# Engineering a nanobody against an Spx/MgsR regulator

The target is a transcriptional regulator of the Spx/MgsR family from Bacillota. The site combines loops and helices, offering exposed backbone, charged side chains and a hydrophobic patch.

Target sequence: MLNIYEYPTCSTCRKAKKLLTENNIEATYYNVKEKTPTVDEFKKIIETFDLPLKKLFNTSGLVYKELGLKDKLATLSLDDALKLLHENGMLIKRPLAFDFKNDILLLGYKEEVWEKALL

Starting nanobody: EVQLVESGGGLVQPGRSLTLSCAASGFDISEYVMGWYRQAPGKQRELVAAIGDRYIYYIDSVRGRFTISRDNAKNSIYLQMNSLRPEDTALYYCARSDTGGVKVEDIDYWGQGTQVTVSS

The predicted pose of the binder on its target:
């Protein structure tokens, strides 16, 4: 149903999980160090929600900075950029929550946004 | 209780070296992105270097001169600072990021800092 990609130490991910559990909202949780969305799932997110590619990236992150993506991202093909996200879970904006059936996409935790979408 | 304790700062002449240490307690540094930040007088705090599982990042002004490292057995990170310049003078902070973000606003715990002064 709702799929949530998270990182266990991430405080915003813990806040999101607390909101969902306190309101009895079922979700499947994935640790981005162990499992990431496929390239095809990322494409579906972008197409379904008309999402700019950059929004999927943790642009303040160590990996984003070291790979030089601020300057490089615009020159990558869509497939190459999504492959980087798939291969580098710490590069993904977290928490990343989506449910295609119910037209839900949530990127990063904002309490008001998550409440409006899920409650 | 999470604590970050920096040491190794001091007064040195230009061109000399210092090694900063940060001992962490209350958490396992291998699970986090860790970093060194600095704040010069009248300036905003800025990233110097960060270290994660597979990646290390340095700002351009220190790349090639500074080396960040971690020792998981001692739960500590280090900053080897070579070829020090007067513009490296600052209060240096050890920092932890729970999200892997390295902007100052992404940091969830800071040490108290250790002063590095580079002066002739």
């Amino acid at each position: 149903m709702l799929n949530i990609y998270e990182y266990p130490t991430c405080s915003t991910c813990r806040k999101a999980k607390k909101l969902l559990t306190e309101n009895n909202i079922e979700a499947t949780y994935y640790n981005v160090k162990e499992k990431t969305p496929t390239v095809d799932e990322f494409k579906k997110i972008i197409e379904t929600f008309d999402l700019p590619l950059k929004k999927l990236f943790n642009t303040s992150g160590l990996v984003y900075k070291e790979l030089g993506l601020k300057d490089k991202l615009a020159t990558l093909s869509l497939d190459d950029a999504l492959k980087l996200l798939h291969e580098n879970g710490m590069l993904i904006k977290r928490p990343l929550a989506f449910d295609f059936k119910n037209d839900i996409l949530l990127l990063g935790y904002k309490e008001e946004v998550w409440e409006k979408a899920l409650l | 209780e999470v604590q970050l304790v920096e040491s190794g700062g001091g007064l040195v002449q230009p061109g000399r070296s210092l090694t900063l240490s940060c001992a962490a307690s209350g958490f396992d540094i291998s699970e986090y992105v860790m970093g060194w930040y600095r704040q010069a007088p009248g300036k905003q705090r800025e990233l110097v270097a960060a270290i994660g599982d597979r990646y290390i990042y340095y700002i351009d002004s220190v790349r090639g001169r500074f080396t960040i490292s971690r020792d998981n057995a001692k739960n500590s990170i280090y900053l080897q600072m070579n070829s020090l310049r007067p513009e490296d003078t600052a209060l240096y902070y050890c920092a932890r990021s729970d999200t892997g973000g390295v902007k100052v606003e992404d940091i969830d715990y800071w040490g108290q800092g250790t002063q590095v002064t580079v002066s002739s």

Numbering is sequential along each chain. The nanobody's CDR1 and CDR3 loops meet the target around Thr9, and all three CDRs approach target Leu62. The complexes are models, and every outcome is computed rather than measured. Each trial edits the incumbent, the best design so far, and only edits that yield a new incumbent carry forward.

## 1. R54Y and V102T

Binder Arg54 hydrogen-bonds to target Asn88, while Val102 in CDR3 pairs backbones with target Ser60 and rests against Leu62 and Lys65. The variant is predicted to be much the weaker binder. It has no reliable modelled placement. Threonine may put a hydroxyl where nonpolar packing is needed, although the edits cannot be separated.

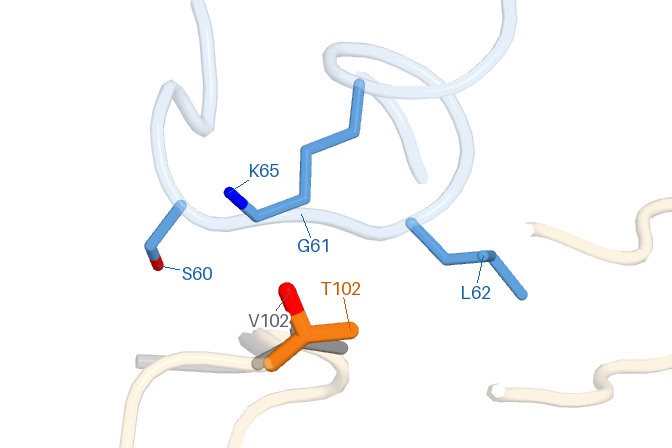
V102T near target Ser60, Leu62 and Lys65, with the old side chain gray, the new one orange and the target blue. Here and below, any dashes link polar atoms that lie close in one sampled model; the description keeps to bonds found in a majority of the models.

## 2. I56Y

Ile56 in CDR2 only grazes target Leu62 and Glu66. With I56Y, predicted binding holds about steady. Tyrosine is equally peripheral, which probably explains the tolerance, though binder Tyr57 loses contact with Glu66.

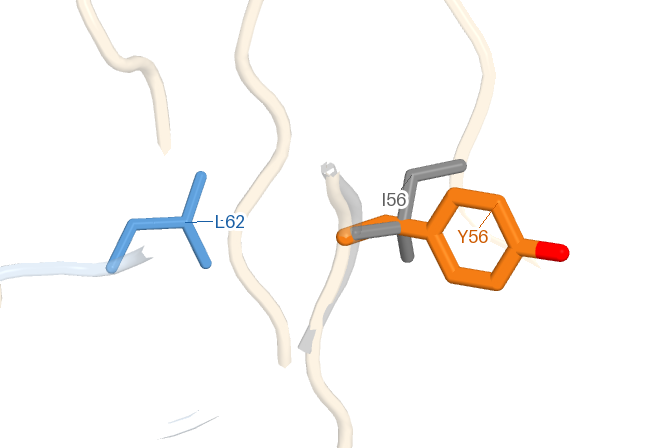
I56Y beside target Leu62.

## 3. V33Y and G52S

Val33 in CDR1 lies against target Leu62, which Gly52 in CDR2 scarcely reaches. Together, these edits are a large setback for predicted binding. The bound arrangement is uncertain, but tyrosine may be too bulky for valine's space.

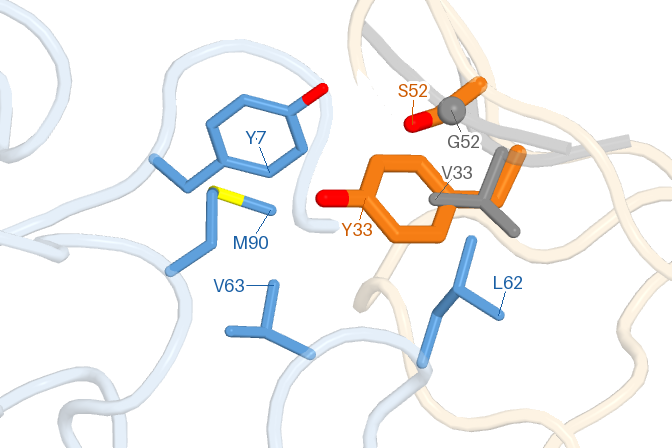
V33Y and G52S near target Leu62, Val63 and Met90.

## 4. V33T and G52R

The same binder pair beside target Leu62 now receives a hydroxyl and a positive charge. If these edits were made, binding would probably be severely compromised. No dependable complex emerges. Threonine might weaken the hydrophobic contact, or arginine might repel target Lys33.

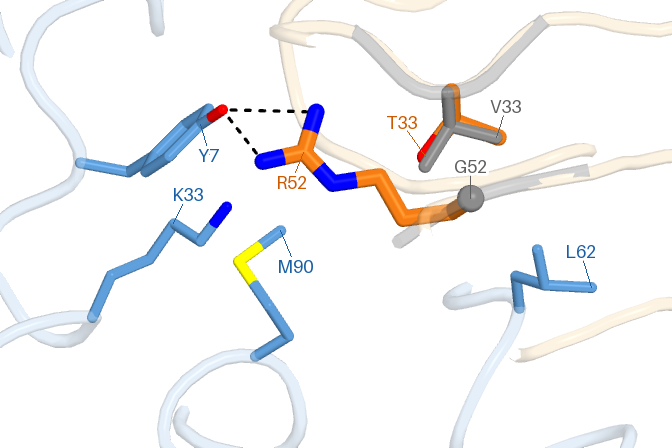
V33T and G52R near target Lys33, Leu62 and Met90.

## 5. E31D and D98E

The backbone of binder Glu31 hydrogen-bonds to target Tyr7, and binder Asp98 bonds to Thr9 and Ser11. This variant is the weaker binder in the prediction. Its contacts cannot be assigned with confidence. Both edits preserve charge, so altered side-chain reach is a plausible cause.

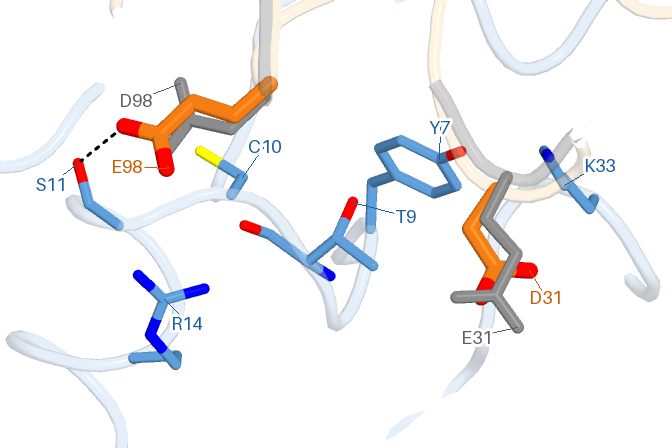
E31D and D98E near target Tyr7, Thr9 and Ser11.

## 6. Y32W and G100Y

Binder Tyr32 leans on target Thr9, and Gly100 in CDR3 shares a backbone hydrogen bond with target Leu62. With both enlarged, predicted binding deteriorates sharply. The model settles on no convincing position. Crowding may be responsible, since glycine allows a close backbone approach that a ring could obstruct.

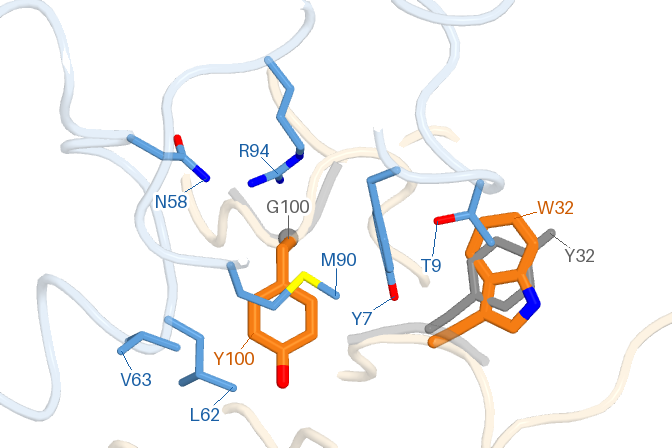
Y32W and G100Y near target Thr9, Leu62 and Arg94.

## 7. G52F and T99S

Binder Gly52 hardly contacts target Leu62, while the backbone of binder Thr99 hydrogen-bonds to target Arg94. The pair is an improvement for predicted binding, and both edits enter the incumbent.

Phe52 lies against target Lys33 and Met90, and the Ser99 backbone bonds to Asn58 as well as Arg94. Binder Asp53 loses its salt bridge to Lys33, and binder Tyr55 and Tyr57 release target Leu67 and Glu66, respectively. A ring covering methionine and lysine's hydrocarbon stem may outweigh these losses, but neither edit is tested alone.

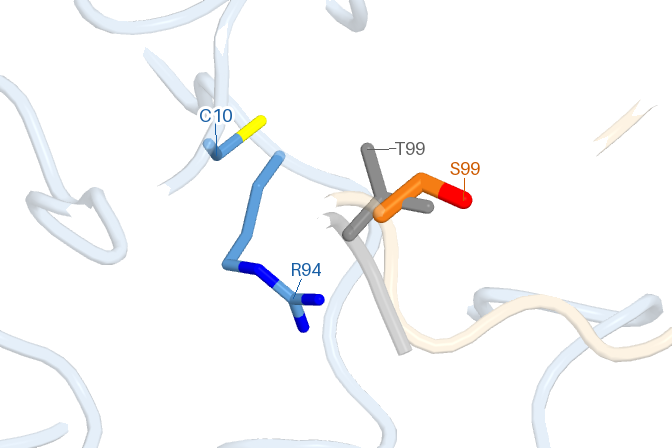
T99S near target Cys10 and Arg94.

## 8. D98L and S99N

Binder Asp98 touches target Cys10 and hydrogen-bonds to the side chain and backbone of Ser11; binder Ser99 bonds to Asn58 and Arg94. With these edits, binding would probably be compromised. Leu98 touches Ser11 but bonds only backbone to backbone, while Asn99 rests on Cys10 without serine's bonds. The new packing apparently cannot replace the polar contacts.

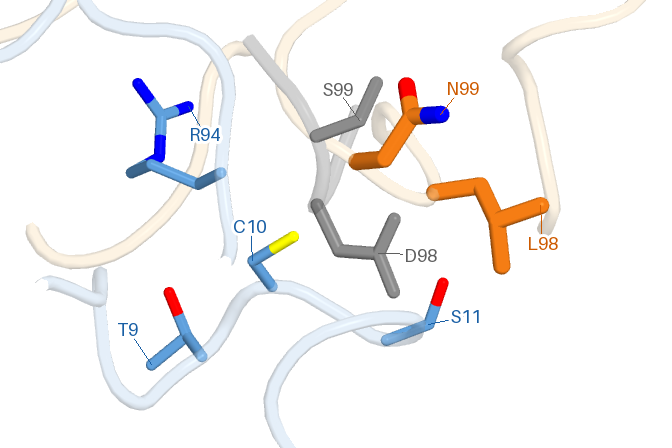
D98L and S99N near target Cys10, Ser11 and Arg94.

## 9. K103D

Lys103 in CDR3 sits against target Ser60. The K103D variant is predicted to be the stronger binder and becomes the incumbent. Asp103 keeps that contact and adds a salt bridge to target Lys65. This single edit earns the credit, probably because it replaces a like charge near Lys65 with a complementary one.

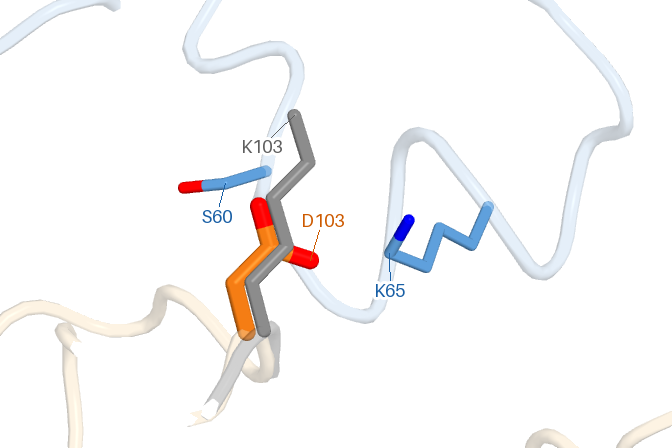
K103D near target Ser60 and Lys65.

## 10. F52Y

Binder Phe52 covers target Lys33 and Met90. With a hydroxyl added, predicted binding holds steady, and the incumbent keeps phenylalanine. Tyr52 still meets Met90 and now hydrogen-bonds to Lys33. That bond may only repay the cost of stripping water from the polar groups.

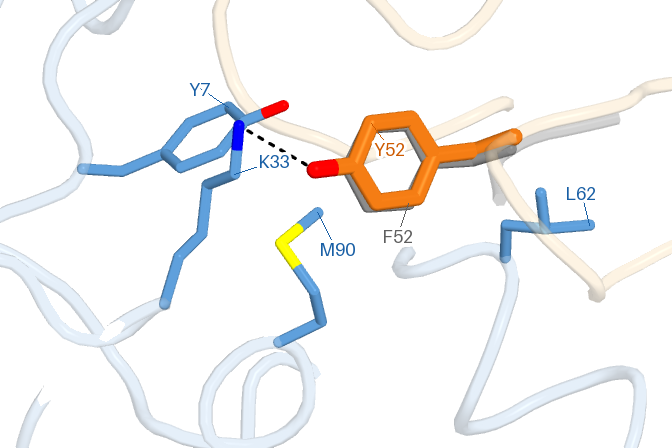
F52Y near target Lys33 and Met90.

## 11. R54G

In the incumbent, Arg54 only brushes target Asn88. Removing its side chain is a neutral change for predicted binding. Gly54 makes no lasting contact, and the result suggests that arginine contributes little here.

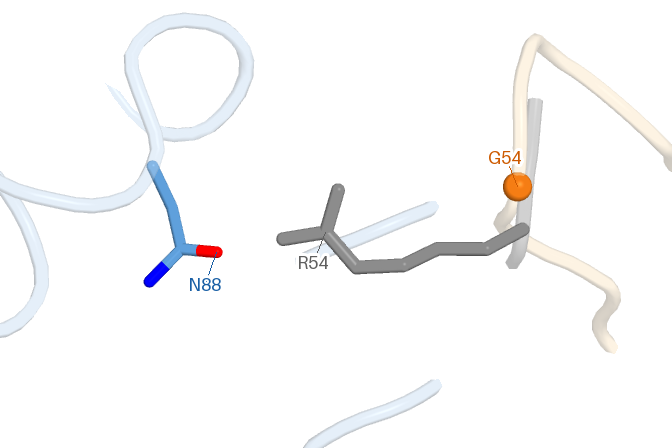
R54G beside target Asn88.

## 12. I56Q and D98S

Binder Ile56 skims target Leu62 and Glu66, while binder Asp98 hydrogen-bonds to Ser11. If both were replaced, binding would probably be little affected. Gln56 stays peripheral, and Ser98 pairs backbones with Ser11. New hydrogen bonds from binder Glu31 and Tyr32 to target Thr9 and Arg14, respectively, may compensate for the missing carboxylate.

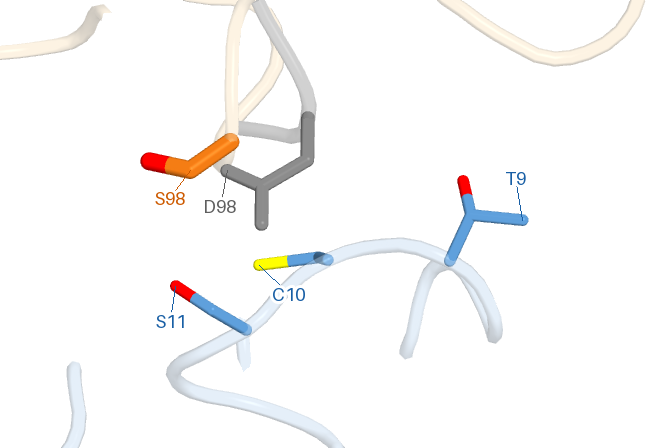
D98S near target Thr9, Cys10 and Ser11.

## 13. V33F and D106L

Binder Val33 contacts target Leu62, and Asp106 in CDR3 hydrogen-bonds to target Ser60. The variant is computed to be the weaker binder. Phe33 reaches target Met90 as well as Leu62, but Leu106 scarcely meets Ser60. The lost hydrogen bond may outweigh the added packing, or the ring may fit awkwardly.

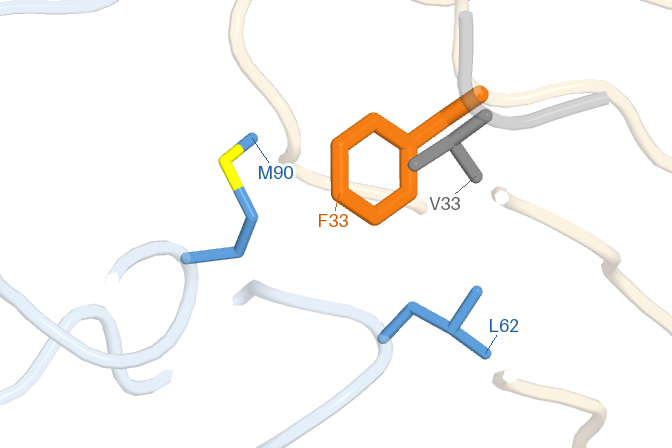
V33F near target Leu62 and Met90.

## 14. I51M and I56W

Both CDR2 isoleucines graze target Leu62, and Ile56 also grazes Glu66. After these edits, predicted binding stays level with the incumbent. Neither replacement engages further, suggesting that these side chains lie largely outside the interface.

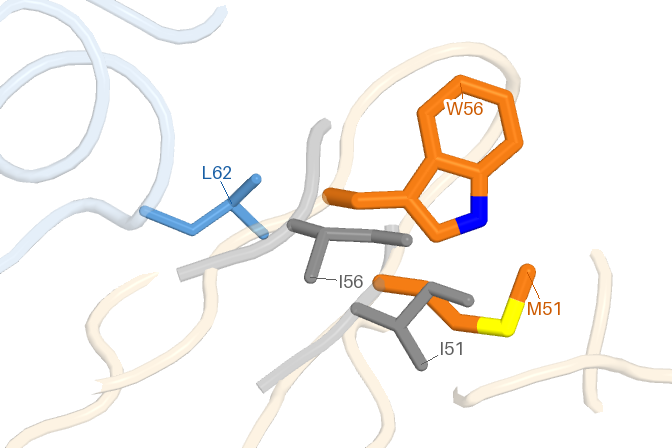
I51M and I56W near target Leu62.

## 15. S99D and V102Y

The backbones of binder Ser99 and Val102 bond to target Arg94 and Ser60, respectively, and the valine nestles against Leu62 and Lys65. These edits are a major setback for predicted binding. No trustworthy placement results. Tyrosine's bulk could displace CDR3, although the new charge at 99 could also contribute.

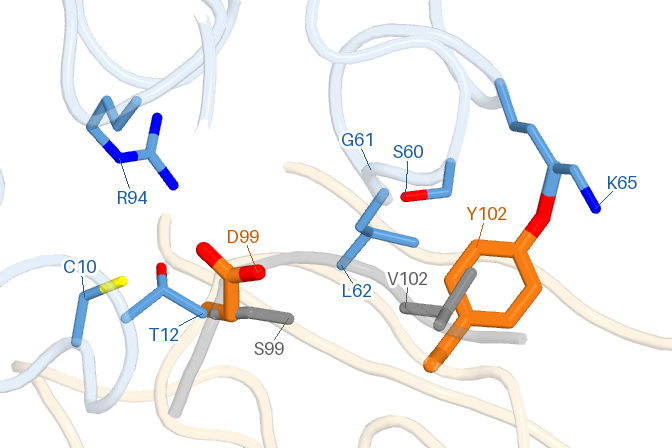
S99D and V102Y near target Ser60, Leu62, Lys65 and Arg94.

## 16. I51Y and R54H

Binder Ile51 and Arg54 make only glancing contact with target Leu62 and Asn88, respectively. With these edits, binding would probably be about the same. Tyr51 remains marginal, and His54 finds no steady partner. Binder Ala50 gains contact with Leu62 and Asp53 regains its bridge to target Lys33; the contacts do not explain why no benefit follows.

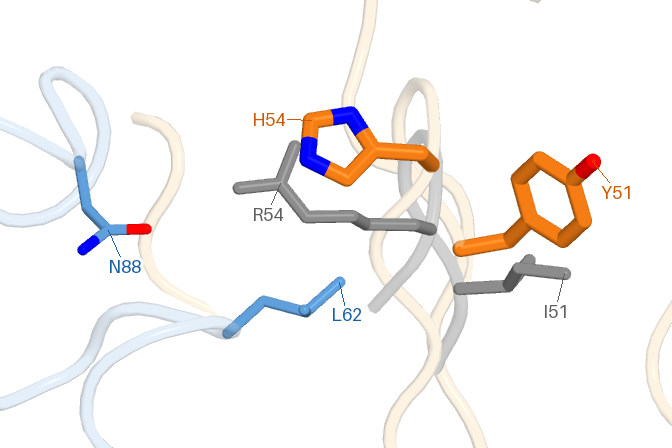
I51Y and R54H near target Leu62 and Asn88.

## 17. D53E and Y55H

The incumbent's Asp53 has no stable target contact, while its Tyr55 lies on target Leu62 and Val63 and hydrogen-bonds to Asn88. The variant is predicted to be the stronger binder and becomes the incumbent.

Glu53 forms a salt bridge with target Lys33. His55 keeps the hydrophobic contacts and trades Asn88 for packing and a hydrogen bond with target Glu66, which also bonds to the backbone of binder Ile56. Glutamate's longer reach and histidine's compact polar ring may both help, but their contributions are not isolated.

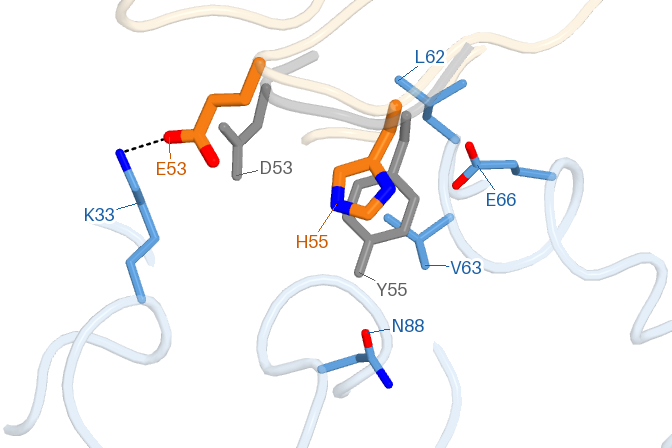
D53E and Y55H near target Lys33, Leu62, Val63, Glu66 and Asn88.

## What the target wants

The best design carries G52F, D53E, Y55H, T99S and K103D. It is predicted to bind far better than the starting nanobody, with a confidently modelled interface.

Final sequence: EVQLVESGGGLVQPGRSLTLSCAASGFDISEYVMGWYRQAPGKQRELVAAIFERHIYYIDSVRGRFTISRDNAKNSIYLQMNSLRPEDTALYYCARSDSGGVDVEDIDYWGQGTQVTVSS

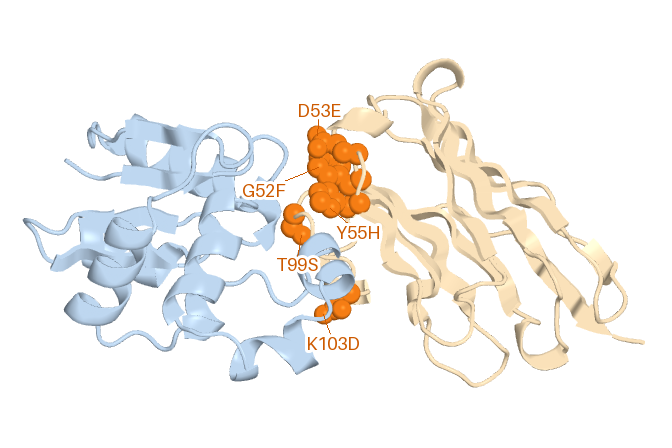
The final complex, with the target pale blue, the binder pale orange and side chains that differ from the start as orange spheres.

The predictions favor compact, nonpolar valines at binder positions 33 and 102 against target Leu62, an aromatic ring at 52 against Met90, and histidine at 55 beside Glu66. Around this core, acids at binder positions 53 and 103 complement target Lys33 and Lys65.

CDR3 supplies a hydrogen-bond network: Asp98 to target Thr9 through Ser11, Ser99 to Arg94, Gly100 to Leu62, and Val102 and Asp106 to Ser60. The models favor short polar side chains at 98, 99 and 106, and glycine at 100.

Changes to avoid include large rings at binder positions 33, 100 and 102, threonine for either valine, and leucine at 98 or 106, although each warning comes from paired edits. The substitutions tried at 51, 54 and 56 offer no predicted gain.